# Substitutions at a nanobody interface with ribosomal protein bS6

The site on cyanobacterial small ribosomal subunit protein bS6 poses a mixed chemical problem. Its strands expose methionine, leucine and aromatic side chains beside charged residues, so a binder must cover nonpolar surface without burying unpartnered charges. The binder here is a 120-residue nanobody. All structures and binding changes are computed predictions, not measurements.

Target sequence: MIQSYETMYILRPDLAEERVGNQILKYRELLESYGATAMEIQNRGKRRLAYPIQKFQDGIYVQMNFDVTGEAIAPMERAMRLSEEVMRFMTLLSPRPKESAPVEA

Starting nanobody: QVQLVESGGGMVQPGGSLRLSCAASGFTVSGSYMSWVRRAPGKGPEWVSDITAYSGGTYYADSVKGRFTISRDNAKNTLYLQMNSLKPEDTALYYCVKRDFLGPDDGSSWGQGTQVTVSS

Numbering is sequential along each chain and follows no antibody scheme. Each trial modifies the parent, meaning the best design so far.

## 1. G103S

Binder Gly103, in CDR3, only grazes target Arg48, Ala50 and Tyr61. Relative to the parent, G103S makes the predicted interaction much weaker. No reliable binding geometry emerges. This parent's loop may need glycine's flexibility, although the contacts do not establish that.

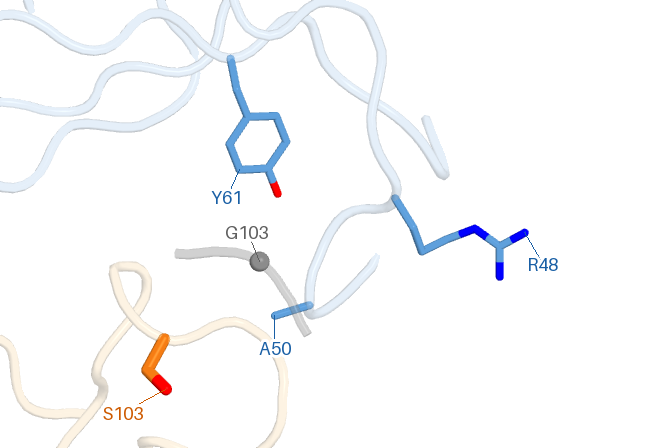
G103S overlaid on the parent's pose, with the old residue gray, the new one orange and target Arg48, Ala50 and Tyr61 blue. Dashes in these pictures mark polar contacts in a single prediction; only those that persist from model to model count as bonds in the text.

## 2. Y54R and G103E

Binder Tyr54, in CDR2, rests against target Ile73, Thr91 and Leu92 and hydrogen-bonds to the Leu93 backbone, while binder Gly103 makes little contact. When Y54R and G103E are modeled, the complex is strongly destabilized. The binder cannot be placed with confidence, and the effects of the two new charges are not separated here.

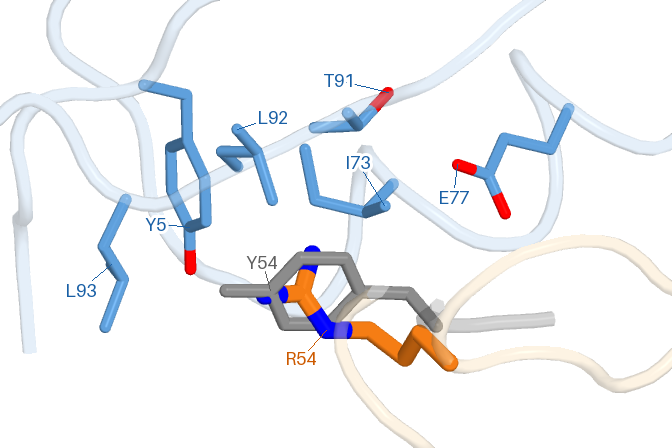
Y54R with target Ile73, Thr91, Leu92 and Leu93.

## 3. L102G and G103L

Binder Leu102, next to Gly103, lies against target Met8, Ile10, Arg88, Phe89 and Met90. In the L102G/G103L variant, the binder's predicted hold is much weaker. Its position becomes uncertain. Shifting leucine along the loop plausibly uncovers the nonpolar strand surface, but replacing the glycine may also contribute.

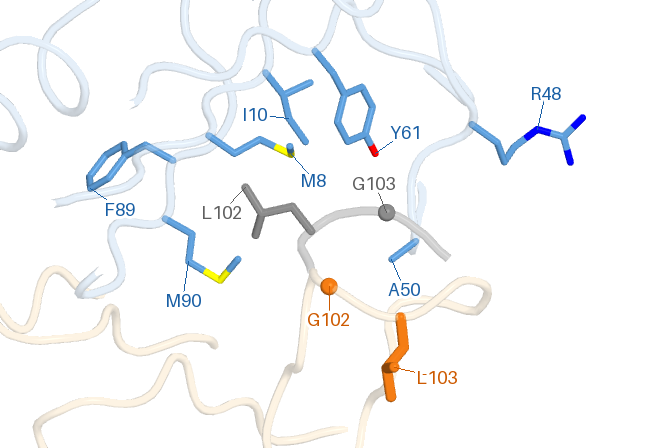
L102G and G103L overlaid on the parent's pose, with target Met8, Ile10, Tyr61 and Met90.

## 4. Y54P and P104D

Binder Tyr54 meets the target around Thr91, and Pro104 in CDR3 contacts target Arg48, Leu49 and Ala50. Together, Y54P and P104D make the computed interaction far weaker than the parent's. No dependable complex results. Proline could distort CDR2, or aspartate could be costly to desolvate against the target loop.

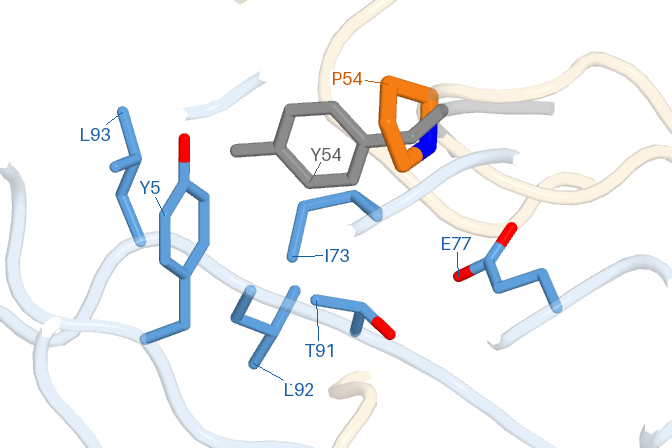
Y54P overlaid on the parent's pose, with target Ile73, Thr91 and Leu92.

## 5. Y33I

Binder Tyr33, in CDR1, leans on target Met90. Modeling Y33I greatly destabilizes the complex. There is no trustworthy structure to inspect, but a short, branched isoleucine probably cannot reproduce the contact of an aromatic ring with methionine.

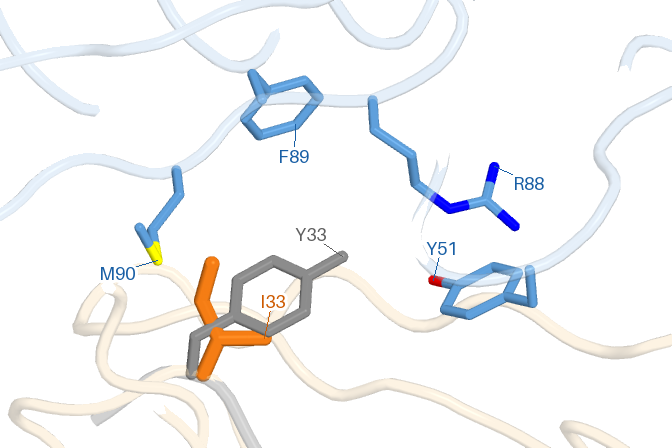
Y33I overlaid on the parent's pose, with target Tyr51, Arg88, Phe89 and Met90.

## 6. Y59M and P104N

Binder Tyr59, in CDR2, contacts target Arg88, and binder Pro104 meets the target around Leu49. With Y59M and P104N, the predicted hold is much weaker. The binding mode is unresolved. Both substitutions trade a rigid ring for a flexible side chain, and either could be responsible.

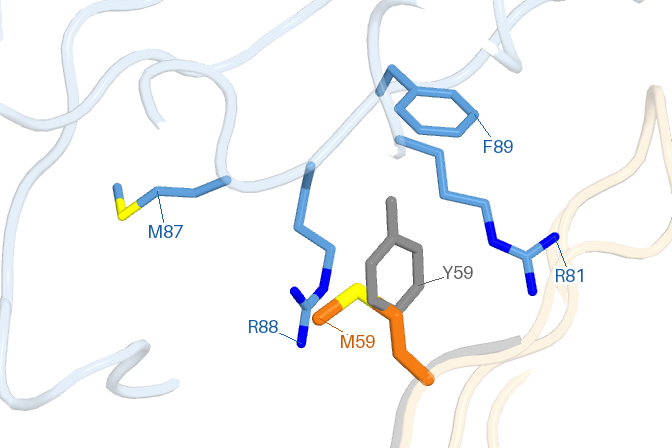
Y59M overlaid on the parent's pose, with target Arg81, Met87, Arg88 and Phe89.

## 7. Y54R

Y54R alone replaces the binder ring that touches target Ile73, Thr91 and Leu92. Relative to the parent, it makes the predicted interaction much weaker. No convincing placement is found. Arginine's charge likely suits this largely nonpolar patch poorly, which could suffice to explain trial 2.

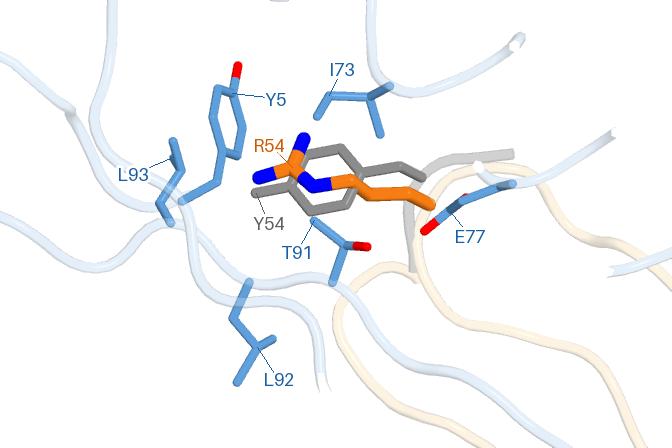
Y54R with target Tyr5, Ile73, Glu77 and Thr91.

## 8. G57R and Y59S

In CDR2, binder Gly57 lightly brushes target Arg81, and binder Tyr59 lies against target Arg88. When G57R and Y59S are modeled, the complex is severely destabilized. Its geometry is uncertain. Repulsion from Arg81 and lost aromatic contact with Arg88 are both plausible causes.

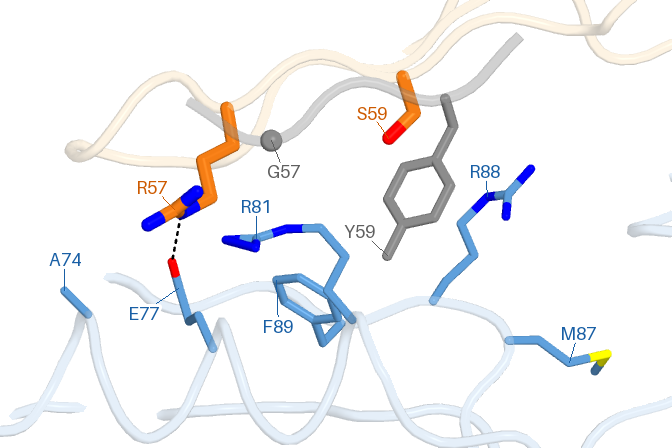
G57R and Y59S with target Glu77, Arg81, Arg88 and Phe89.

## 9. G57A

G57A adds a methyl group where binder Gly57 scarcely reaches Arg81 on the target helix. In this variant, the predicted hold is stronger, and it becomes the parent. Ala57 now sits against Arg81, although binder Tyr54 loses its hydrogen bond to the target Leu93 backbone. The methyl probably fills a small gap without adding charge.

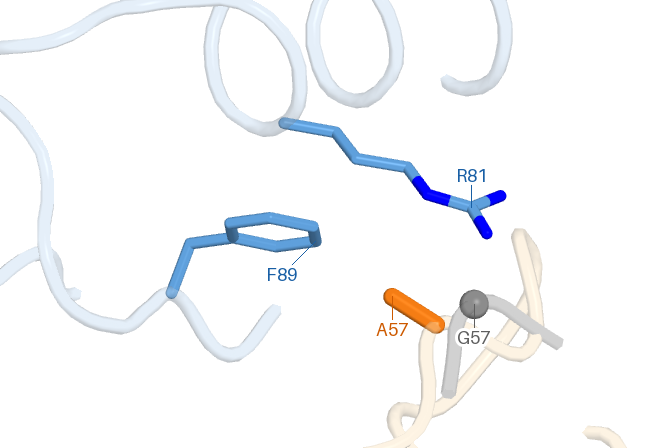
G57A with target Arg81 and Phe89.

## 10. S55M and Y59W

Binder Ser55, in CDR2, hydrogen-bonds to target Glu77 through both backbone and side chain, while binder Tyr59 contacts target Arg88. S55M with Y59W makes the computed interaction much stronger, and both are carried forward.

Met55 keeps the backbone hydrogen bond and lies along target Glu77, Arg78 and Arg81. Trp59 reaches target Phe89 as well as Arg88. Greater surface burial likely explains the gain, which this trial cannot divide between the substitutions.

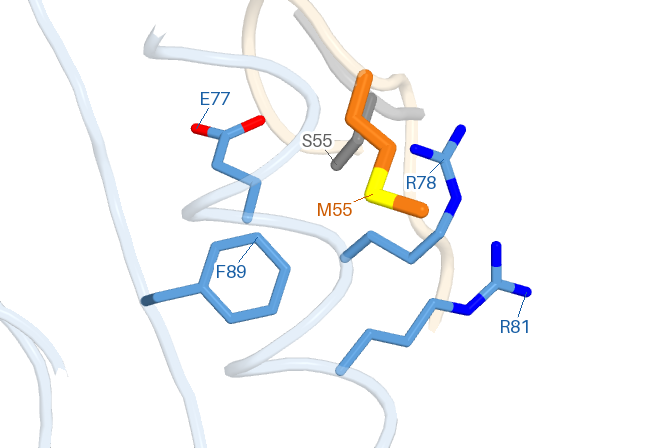
S55M with target Glu77, Arg78, Arg81 and Phe89.

## 11. G103F and P104V

Binder Gly103 skims target Ala50 and Tyr61, and binder Pro104 covers target Arg48 through Ala50. When G103F and P104V are modeled, the complex is destabilized.

Phe103 forms a backbone-to-backbone hydrogen bond with target Ala50 and contacts Tyr51, Ile53 and Arg88, but Val104 has no persistent partner. Target Tyr51 now hydrogen-bonds to binder Asp105 instead of framework Asp50. The new contacts apparently fail to repay those lost.

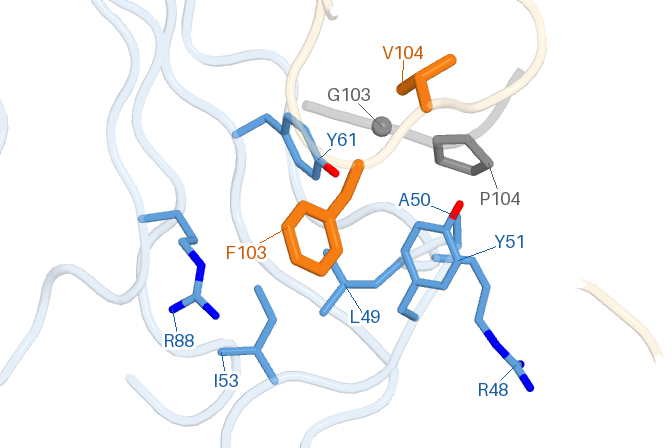
G103F and P104V with target Arg48, Ala50, Tyr51, Ile53 and Arg88.

## 12. Y54L and W59Y

Binder Tyr54 touches target Ile73 and Thr91, while binder Trp59 spans target Arg88 and Phe89. In the Y54L/W59Y variant, the predicted hold is much weaker. Leu54 exchanges Ile73 for target Leu92, Tyr59 no longer reaches Phe89, and binder Met55 loses target Arg78. Thinner packing across CDR2 is the likely cause.

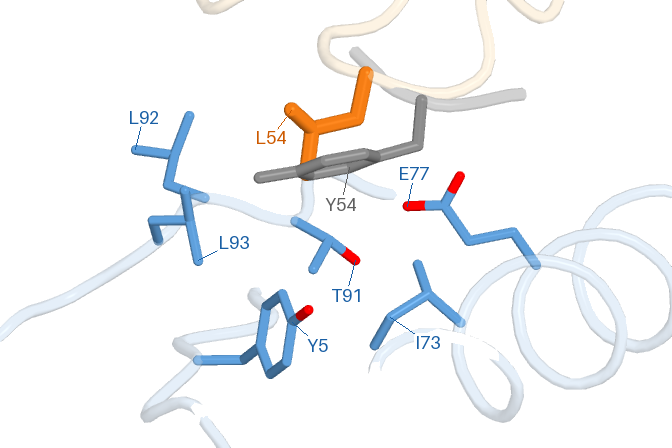
Y54L with target Ile73, Thr91 and Leu92.

## 13. G31Y and L102F

Binder Gly31, in CDR1, hardly meets target Leu92, whereas binder Leu102 occupies the patch around target Met8, Ile10 and Met90. Relative to the parent, G31Y with L102F makes the predicted interaction weaker.

Tyr31 stays peripheral. Phe102 gains target Glu6, Thr7, Gln63 and Leu92 but leaves Ile10, Arg88 and Phe89, and neighboring CDR3 contacts rearrange. The ring may fit the leucine site poorly, though its effect is not isolated.

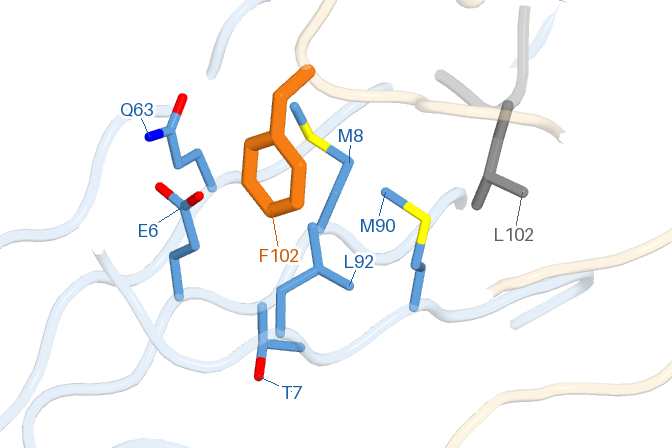
L102F with the parent overlaid on the new pose, showing target Glu6, Met8, Gln63 and Met90.

## 14. M55S and F101G

Binder Met55 lies along the target helix, and Phe101 in CDR3 contacts target Met8 and Tyr61. When M55S and F101G are modeled, the complex is stabilized, and this variant becomes the parent.

Ser55 regains its side-chain hydrogen bond to target Glu77, Gly101 just brushes target Met90, and framework Trp47 gains contact with target Arg88. The restored bond or a more relaxed CDR3 may outweigh the lost packing. Met55 appears dispensable, which points toward Trp59 as the main contributor in trial 10.

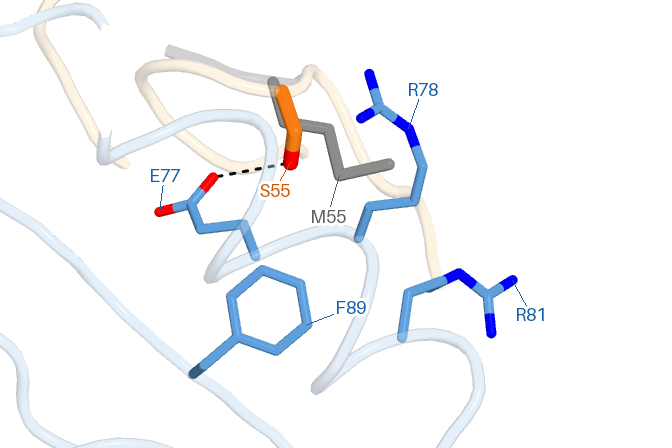
M55S with target Glu77, Arg78 and Arg81.

## 15. G103L

Binder Gly103 still makes only marginal contact with target Ala50 and Tyr61. In the G103L variant, the predicted hold is essentially unchanged, so the parent is kept. Leu103 meets target Arg47 and Tyr61, and the backbones of binder Thr58 and Leu102 hydrogen-bond to target Arg81 and Tyr61, respectively. The contacts do not explain why no gain follows. The contrast with G103S may reflect the different side chain or the altered parent.

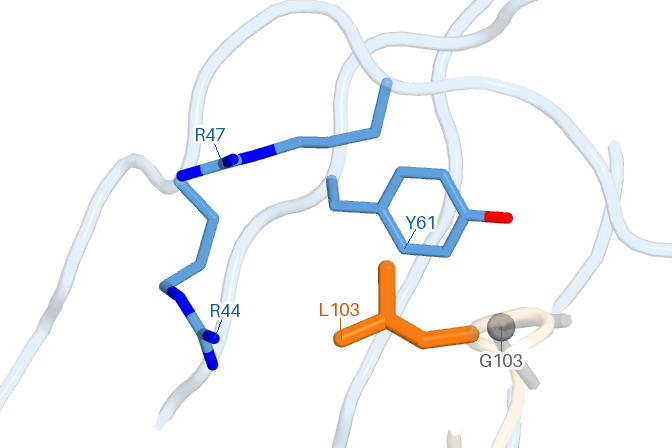
G103L with target Arg44, Arg47 and Tyr61.

## 16. R99G

Binder Arg99, in CDR3, makes glancing contact with target Ala50, Tyr51 and Met90. R99G makes the computed interaction far weaker than the parent's. The binder shifts, its Thr52 leaving target Phe89 and its Tyr54 leaving target Ile73 and Thr91, while new hydrogen bonds form elsewhere. Arg99 may support the loop shape that positions the wider interface.

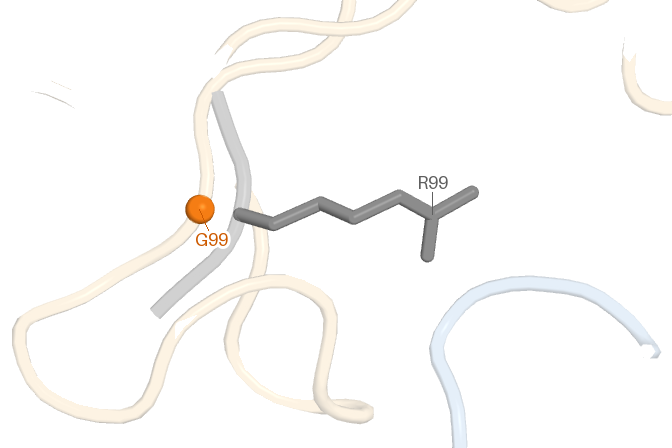
R99G, with the parent overlaid on the new pose.

## 17. Y54L

Binder Tyr54 now contacts target Tyr5, Ile73 and Thr91. When Y54L is modeled, the complex is largely unaffected, and the parent is retained. Leu54 keeps the same partners, suggesting that nonpolar bulk suffices here. This implicates W59Y in the loss in trial 12, although the parents differ.

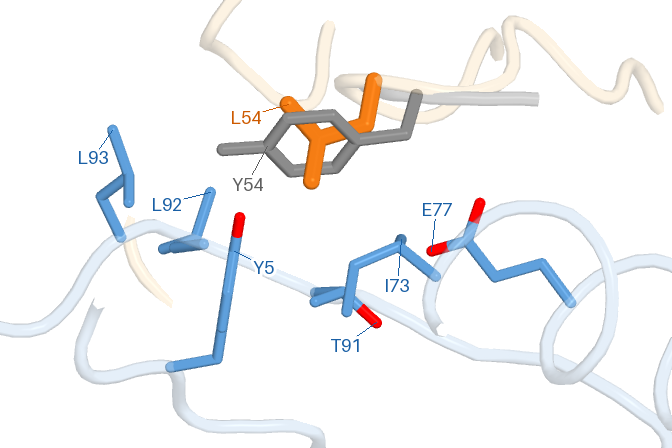
Y54L with target Tyr5, Ile73 and Thr91.

## Final design and site preferences

The best design is that of trial 14. It carries G57A, Y59W and F101G and is predicted to bind far more strongly than the start.

Final sequence: QVQLVESGGGMVQPGGSLRLSCAASGFTVSGSYMSWVRRAPGKGPEWVSDITAYSGATWYADSVKGRFTISRDNAKNTLYLQMNSLKPEDTALYYCVKRDGLGPDDGSSWGQGTQVTVSS

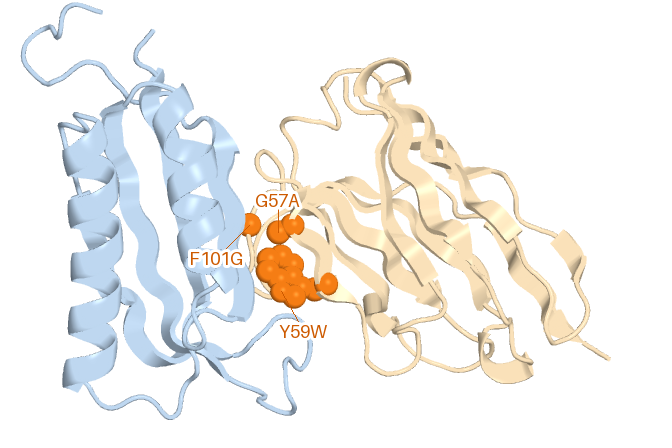
The final complex, with the target pale blue, the binder pale orange and side chains that differ from the start as orange spheres.

The predictions favor nonpolar coverage of the target's strands: binder Leu102 over target Met8, Ile10 and Met90, binder Tyr33 against Met90, and tryptophan at binder position 59 across target Arg88 and Phe89. Binder position 54 accepts tyrosine or leucine, and position 57 favors a small alanine, which ends up against target Phe89. Binder Pro104 covers the target loop, though it is never varied alone, and position 101 needs no ring.

The favored design also gives the target's polar groups partners. Binder Asp50 forms a salt bridge with target Arg88 and a hydrogen bond with Tyr51, framework Trp47 lies against both, and binder Ser55 hydrogen-bonds to target Glu77.

In the binder, the predictions disfavor arginine at 54, isoleucine at 33 and, less certainly, phenylalanine at 102. They also argue against glycine at 99 and, at least in the starting loop, serine at 103, so a CDR3 position with little target contact is not necessarily free to vary.